Biochemist: The target is a DUF4440 domain-containing protein from Microbacteriaceae: MTTRDDQGRSVDQAQEALHEAMRGGDVSHLRELLYEGLAFELPGESVIGRAADLDAHASGATRFDKLSELHRSTLEHDGHGRTSSLVDIVVFDGGHRIEARMMYRRYWSIIEGRWQVVAGSAEPSA

The starting nanobody, numbered sequentially along the chain, is: QVQLQESGGGLVQAGGSLRLSCAASGNTFSSSVFGWYRQAPGKEREFVAAIFGKKVITYADSVKGRFTISRDNAKNTVYLQMNSLKPEDTAVYYCASWDGDYWGQGTQVTVSS

Predicted starting complex, target first:
Amino acid sequence: MTTRDDQGRSVDQAQEALHEAMRGGDVSHLRELLYEGLAFELPGESVIGRAADLDAHASGATRFDKLSELHRSTLEHDGHGRTSSLVDIVVFDGGHRIEARMMYRRYWSIIEGRWQVVAGSAEPSA
Amino acid sequence: QVQLQESGGGLVQAGGSLRLSCAASGNTFSSSVFGWYRQAPGKEREFVAAIFGKKVITYADSVKGRFTISRDNAKNTVYLQMNSLKPEDTAVYYCASWDGDYWGQGTQVTVSS
């Protein structure tokens, strides 16, 4: 059974909205889709929160020139969900241009009527 | 297939403490994501805390600073230490696994004034 947020979205649709917001640097939509207490693990075991992630997008320190999803896997039950995305990225990050294939794993909950990412990780895929 | 069993609920006075346990059986516990949710009568189930790996931990604002989620991979168990309990923490608490679509059956926590 698929659970919907207040906007009628499944977690799959929330994942699509998140990737669109990342591609566009859309801080307003990122703020809505990322939980205030977000804990997100980057390669090398570094963990960032929502504020740092939003600041990186807002400042232009992180900018996606390409985010092309190759594969998505979604699992959803009773207001929580998991998404995995294999993506090809070209990202400008901290003054460096990075081309990589990445596996994004995100763990979602409906909080205050909206699907929000509460935790996740991004790892290079060989 | 992951199966979850909550325990440790009960009646406690406001300001008191309880420790909930969630015993997990099945596949690879150490790589899984676990969380706690709660549901008060007449309310929707709400997020409380989640743990991914060793250090990726998040809490709902209403419990931050009072509740601590942890895991013991040797015992395949997730814990929720609940301190400074308030009457509004009264609910059935559910353990959840994000890797198998399974919930526990819940454990009742009742905090009296």

Structural biologist: Every structure and outcome here is computed, and none is measured.

Biochemist: With F52Y and W98Q in the binder, is the predicted complex more or less stable?

Structural biologist: Much less stable. In the starting design, F52 in CDR2 rests against target Y107 and S121, and W98 in CDR3 against target H80, G81 and Y107. The mutant has no reliable pose. Adding polarity at both packing sites may be the cause.

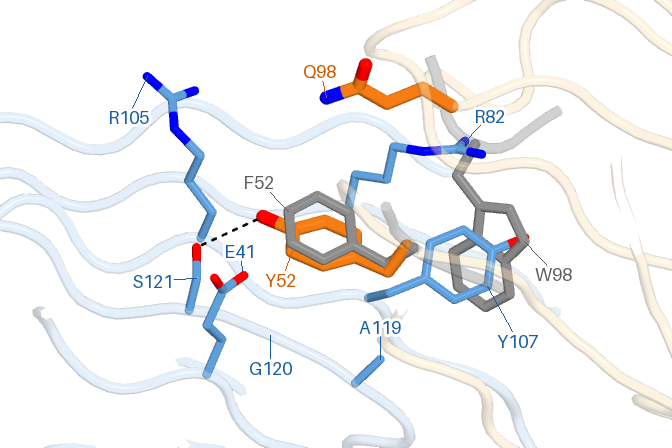
W98Q and F52Y near target R82, Y107 and S121, with old side chains gray, new ones orange and target residues blue. Each close-up shows one of several predicted models, with close polar atoms joined by dashes; the text follows the consensus of the predictions, so the two can differ.

Biochemist: Would you expect F52L with Y59L to destabilise the complex?

Structural biologist: No, it is likely stabilised greatly, and this becomes the current lead. L52 keeps target Y107 and trades S121 for G120. In CDR2, L59 loses a backbone hydrogen bond to target Y35, but neighbouring T58 now packs against Y35 and G37, moving its hydrogen bond from G37 to A39. The loop may seat better, though neither substitution is isolated.

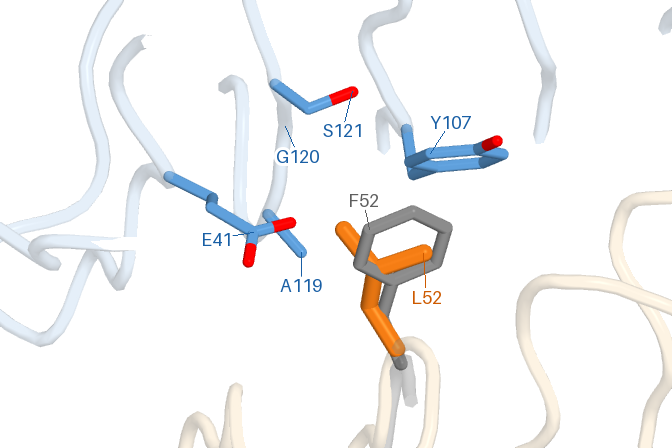
F52L beside target Y107, G120 and S121.

Biochemist: Do I57V and D99G make a better or worse predicted binder?

Structural biologist: A worse one. CDR2 position 57 only grazes target A39 either way. In CDR3, glycine removes D99's salt bridge to target R82, the likelier cost.

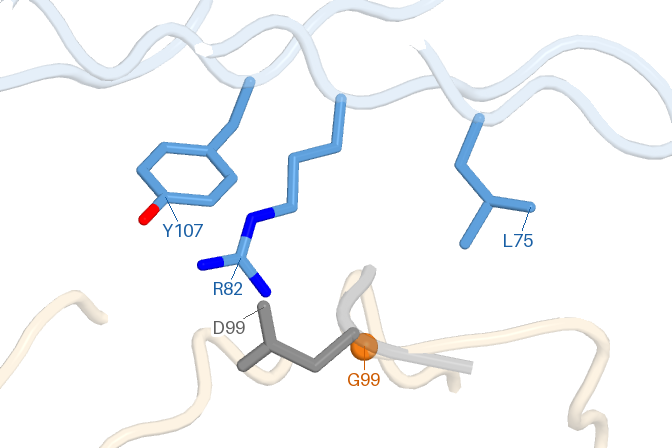
D99G beside target L75, R82 and Y107.

Biochemist: Would a W98L, D101Q mutant beat the current lead in predicted binding?

Structural biologist: Probably not; it falls short. L98 still touches target H80 and Y107 but lacks tryptophan's hydrogen bonds to the G81 and W108 backbone. In CDR3, Q101 gives up packing against target H77, and D99's salt bridge also goes. Any of these losses could matter.

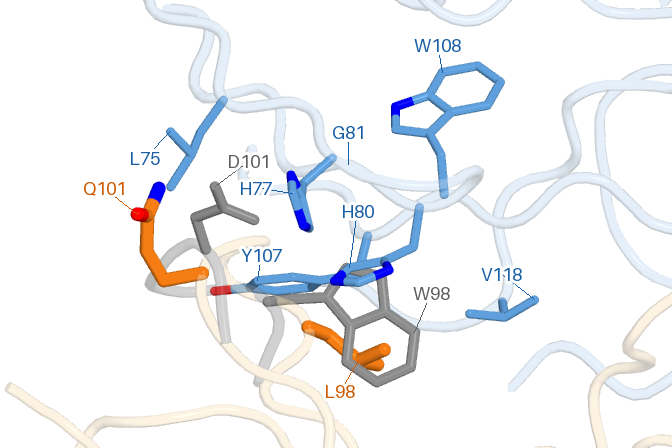
W98L and D101Q near target H77, H80 and Y107.

Biochemist: Does K55N with V56Y raise predicted binding?

Structural biologist: It lowers it sharply. In CDR2, K55 forms salt bridges with target E41 and E45, whereas neutral N55 finds no steady partner. V56 packs against target A39 and E41, but Y56 only brushes A39. Binder L52 also leaves target Y107 and G120, suggesting that the bulky ring displaces the loop.

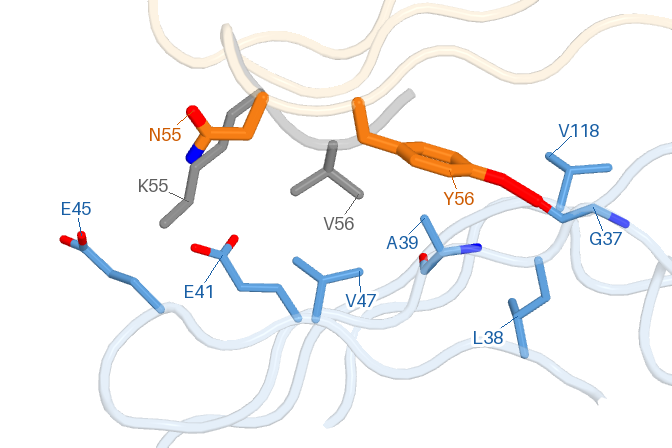
V56Y and K55N near target A39, E41 and E45.

Biochemist: Is the G53S, K54R mutant predicted to be the better binder?

Structural biologist: Yes, and it becomes the current lead. Neither CDR2 position touches the target steadily, before or after. Binder K55 gains packing against target V47, but the contacts do not really explain the improvement.

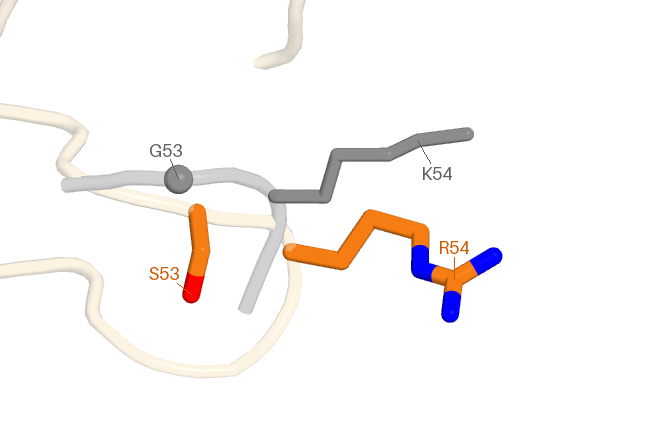
G53S and K54R, with no target residue close enough to draw.

Biochemist: Do D99I and D101Q leave the modelled complex more or less stable?

Structural biologist: Less stable. I99 lies against target R82 but cannot pair with its charge. Q101 loses the packing and backbone hydrogen bond to target H77, and binder K55 loses contacts too. The aspartates seem better suited to this arginine and histidine patch.

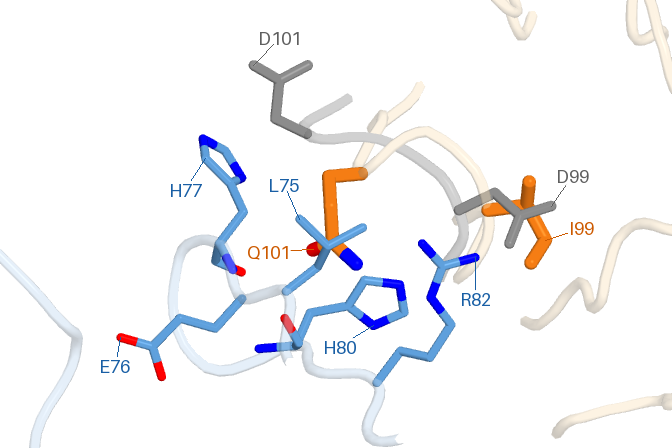
D101Q and D99I near target H77 and R82.

Biochemist: Would you expect T58I with W98H to destabilise the complex?

Structural biologist: Yes, probably severely, and no dependable pose emerges. T58 packs against target Y35, G37 and V118 and hydrogen-bonds to the A39 and V118 backbone. Isoleucine lacks its hydroxyl, while histidine offers less surface than W98 to target H80 and Y107. Either could be responsible.

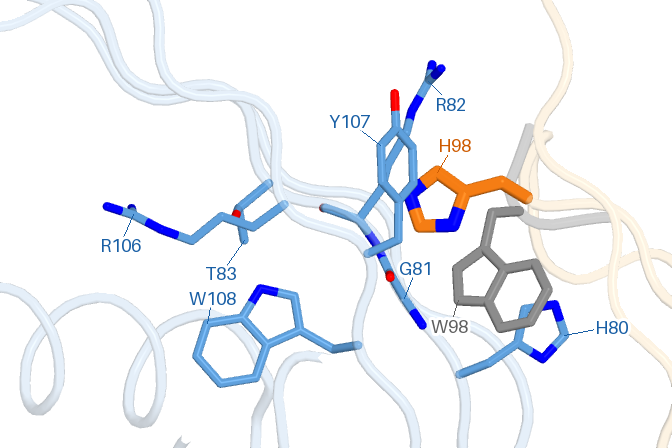
W98H overlaid on the current lead's pose, near target H80, G81 and Y107.

Biochemist: Is the predicted binder better or worse with I57P and W98S?

Structural biologist: Far worse, again without a trustworthy pose. I57 only skims target A39, but proline could distort the backbone beside T58. Serine is probably too small to replace W98 against target H80 and Y107.

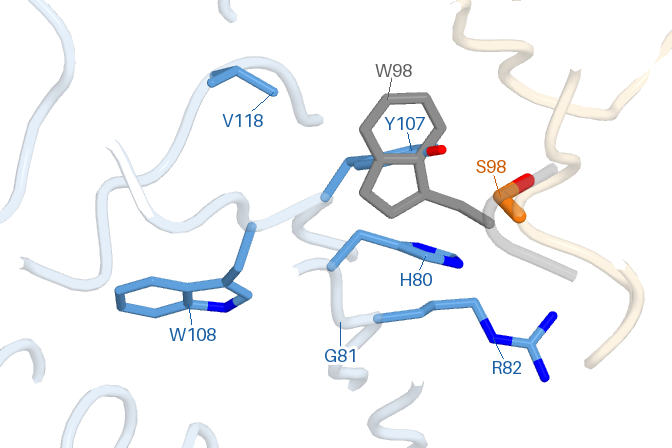
W98S near target H80, G81 and Y107.

Biochemist: Would V56G with W98L outdo the current lead in predicted binding?

Structural biologist: Most likely, yes, so both are carried forward. G56 exchanges valine's packing for a backbone hydrogen bond to target E41. Binder R54 gains one too, and L52 reaches target A39 and E41. L98 keeps H80 and Y107 without tryptophan's hydrogen bonds. Since W98L also appeared in a losing mutant, I suspect glycine helps by letting CDR2 approach the target strand.

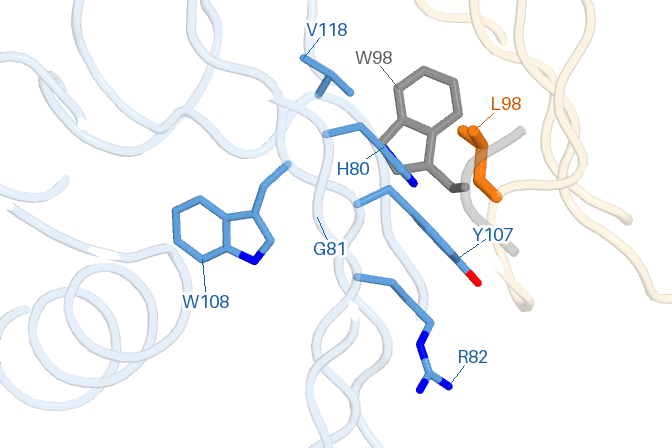
W98L near target H80, Y107 and W108.

Biochemist: Do I57V and L59A raise predicted binding?

Structural biologist: No, it is about flat, and the current lead stays. Position 57 remains marginal. A59 gains a backbone hydrogen bond to target Y35, while binder T58 swaps its bonds to target A39 and V118 for one to G37. The gains and losses may cancel.

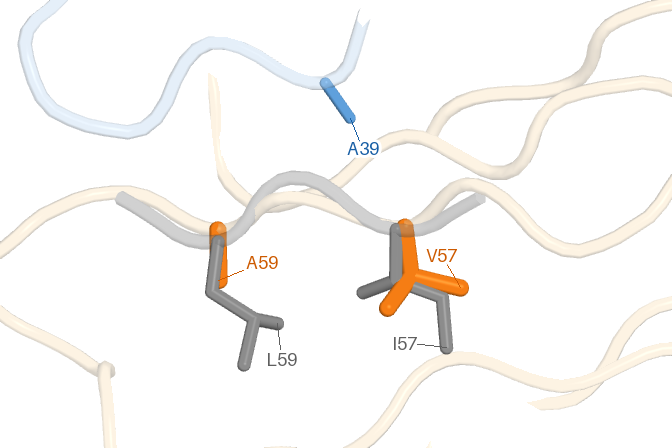
I57V and L59A, with target A39.

Biochemist: Is the K55W, G56N mutant predicted to bind better?

Structural biologist: No, far worse. Both positions lose backbone hydrogen bonds to target E41, as does binder R54. W55 merely grazes target E45 and V47, and N56 sits against A39. The added bulk probably holds the loop away from the strand.

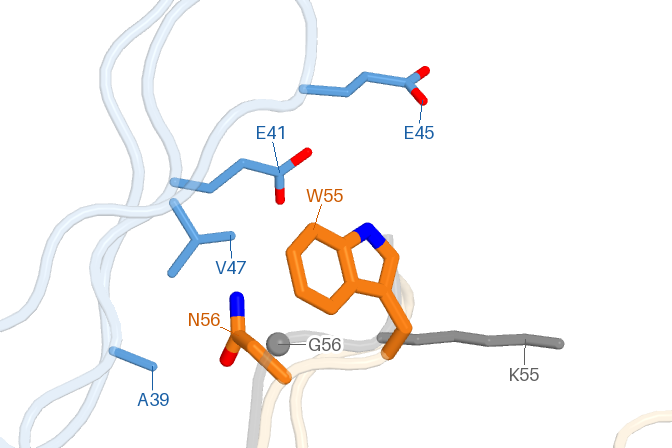
G56N and K55W near target A39, E41, E45 and V47.

Biochemist: With V33T and K55G, is the predicted complex more or less stable?

Structural biologist: More stable, making this the current lead. In CDR1, T33 keeps valine's shape and its packing against target Y107, and adds a hydrogen bond to it. Binder L52 regains Y107 too. G55 preserves the backbone bond to target E41, so lysine seems dispensable in this version of the loop. The credit cannot be divided.

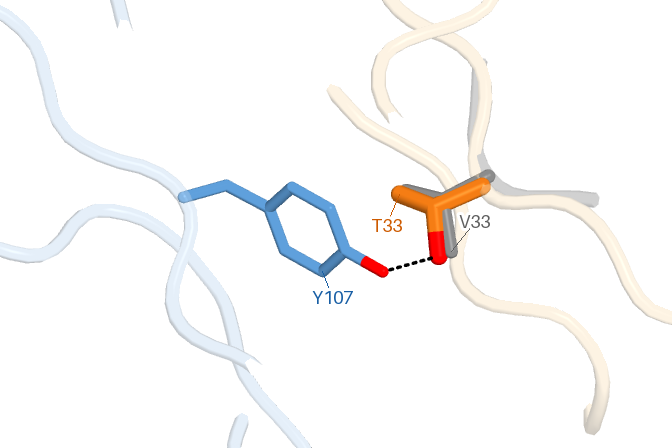
V33T beside target Y107.

Biochemist: Would you expect L98F and D99N to destabilise the complex?

Structural biologist: Yes, likely by a lot. F98 packs against target Y107 as leucine does. But D99 hydrogen-bonds to target R82 and Y107, and N99 hardly reaches either. Binder D101 also loses its bond to target H77. The missing charge may matter, or the larger ring may shift CDR3.

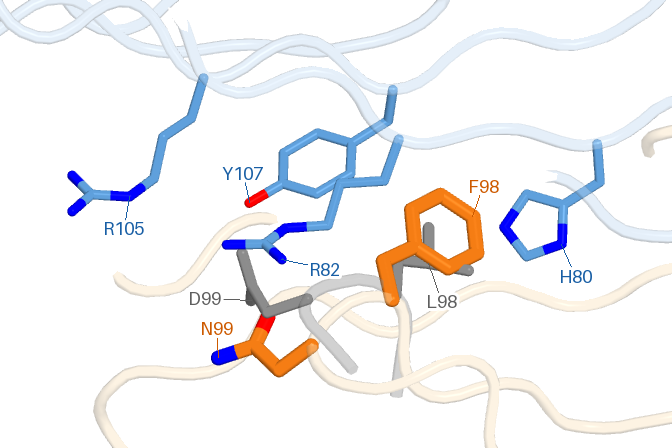
D99N and L98F near target R82 and Y107.

Biochemist: Do L52Y and G55N give a better or worse predicted binder?

Structural biologist: A much worse one. L52 nestles among target A39, E41, Y107, A119 and G120. Y52 gains hydrogen bonds to the A39 and V118 backbone but leaves E41, Y107 and G120. N55 has no lasting contact, and binder positions 54 to 56 all lose their backbone bonds to E41. Crowding is a plausible cause.

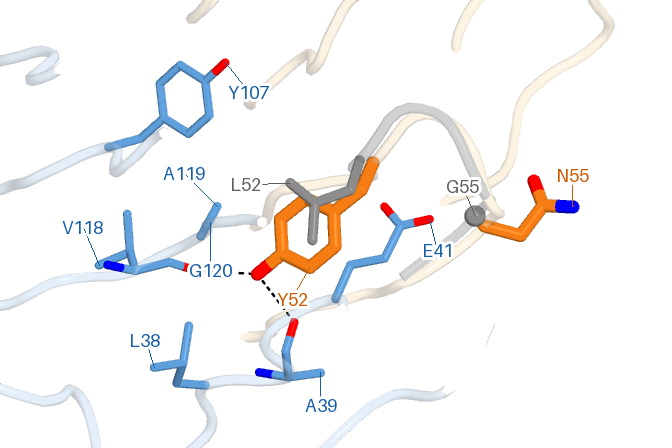
L52Y and G55N near target A39, E41 and Y107.

Biochemist: Would R54H with T58L beat the current lead in predicted binding?

Structural biologist: Probably not; it falls far short, with no convincing pose. R54 now forms salt bridges with target E41 and E123 and hydrogen-bonds to the L42 backbone. Shorter, mostly neutral histidine is unlikely to match that, and L58 lacks the hydroxyl that threonine offers the target backbone.

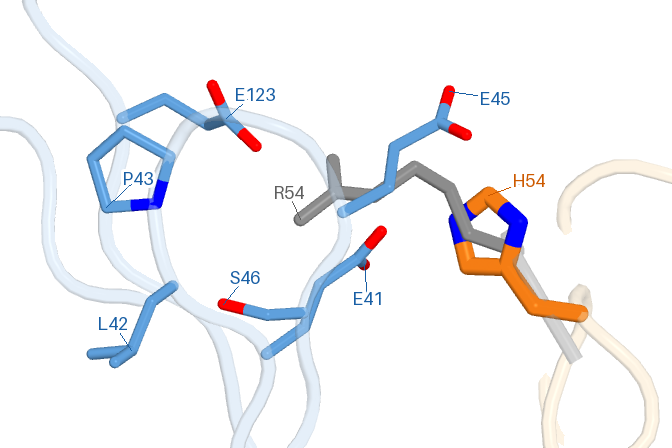
R54H near target E41, L42 and E123.

Biochemist: Do L98T and D101Y raise predicted binding?

Structural biologist: They lower it greatly. T98 still touches target Y107, but binder D99 stops packing there. Y101 abandons the hydrogen bond and packing with target H77 and only brushes L75. CDR3 seems to lose its hold on both sites.

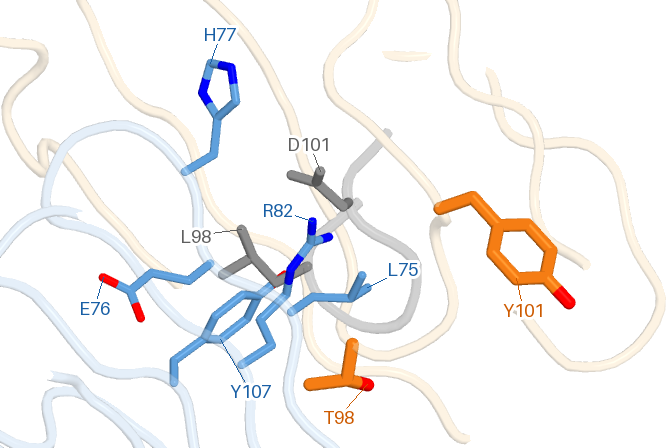
D101Y and L98T near target L75, H77 and Y107.

Biochemist: Is the L52T, R54L mutant predicted to be the better binder?

Structural biologist: No, far worse. T52 hydrogen-bonds to target E41 but gives up leucine's other packing partners. L54 keeps its backbone bond and packs against target E41, E45 and V47, yet cannot form salt bridges. Binder G55 and G56 lose E41, and new bonds from S53 apparently do not compensate.

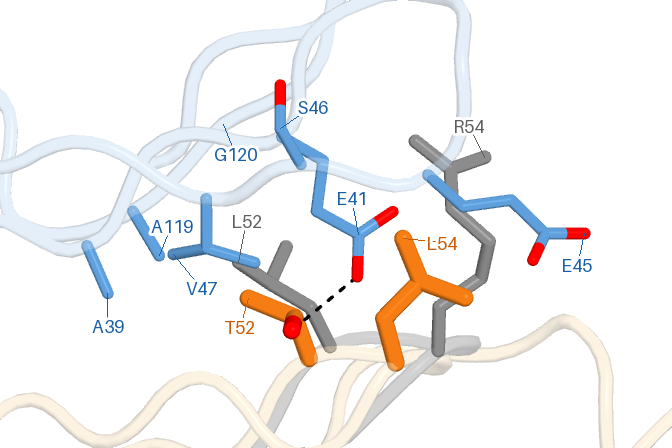
R54L and L52T near target E41, E45 and V47.

Biochemist: With L52Y and L98I, is the modelled complex more or less stable?

Structural biologist: Much less stable, and the pose is unresolved. Both leucines pack against target Y107. Tyrosine may crowd the site at 52, and isoleucine's branching near the backbone may fit poorly at 98, but neither idea can be checked from contacts.

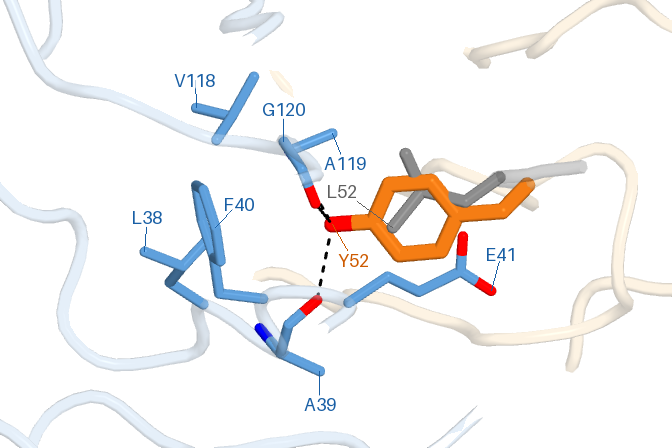
L52Y near target A39, E41 and G120.

Biochemist: Which design is best overall?

Structural biologist: The one carrying V33T, F52L, G53S, K54R, K55G, V56G, Y59L and W98L. It has a confident modelled interface and is predicted to bind far better than the start: QVQLQESGGGLVQAGGSLRLSCAASGNTFSSSTFGWYRQAPGKEREFVAAILSRGGITLADSVKGRFTISRDNAKNTVYLQMNSLKPEDTAVYYCASLDGDYWGQGTQVTVSS

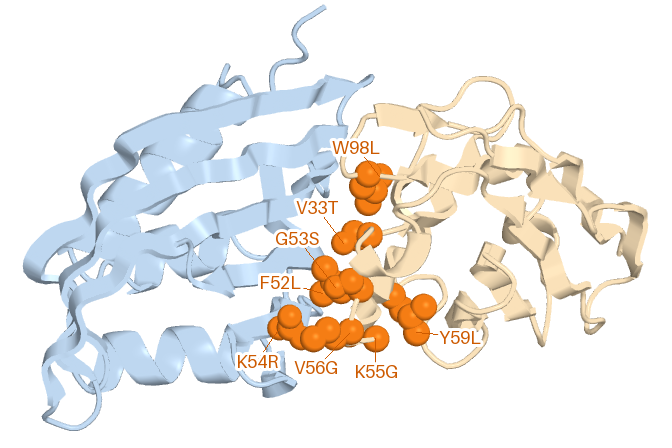
The final complex, with the target pale blue, the binder pale orange and side chains that differ from the start as orange spheres.

Biochemist: What does this target want from a binder?

Structural biologist: The predictions favor a CDR2 lying close along the target strand at A39 and E41. That means leucine at 52 for packing, arginine at 54 for target E41 and E123, glycines at 55 and 56 for backbone bonds, and threonine at 58 for the target backbone at A39 and V118.

They also favor surrounding target Y107 with binder T33, L52 and a nonpolar residue at 98, where leucine suffices. Aspartates at 99 and 101 suit target R82 and H77. In the framework, binder Y37 and W103 pack against target H80, and F47 against target V118. Binder positions 57 and 59 seem tolerant of small aliphatic side chains.

The predictions argue against tyrosine or threonine at 52, bulky aromatics at 55 and 56, polar replacements at 98, and removing R54, T58 or either CDR3 aspartate. Because the substitutions all came in pairs, each individual preference remains an inference.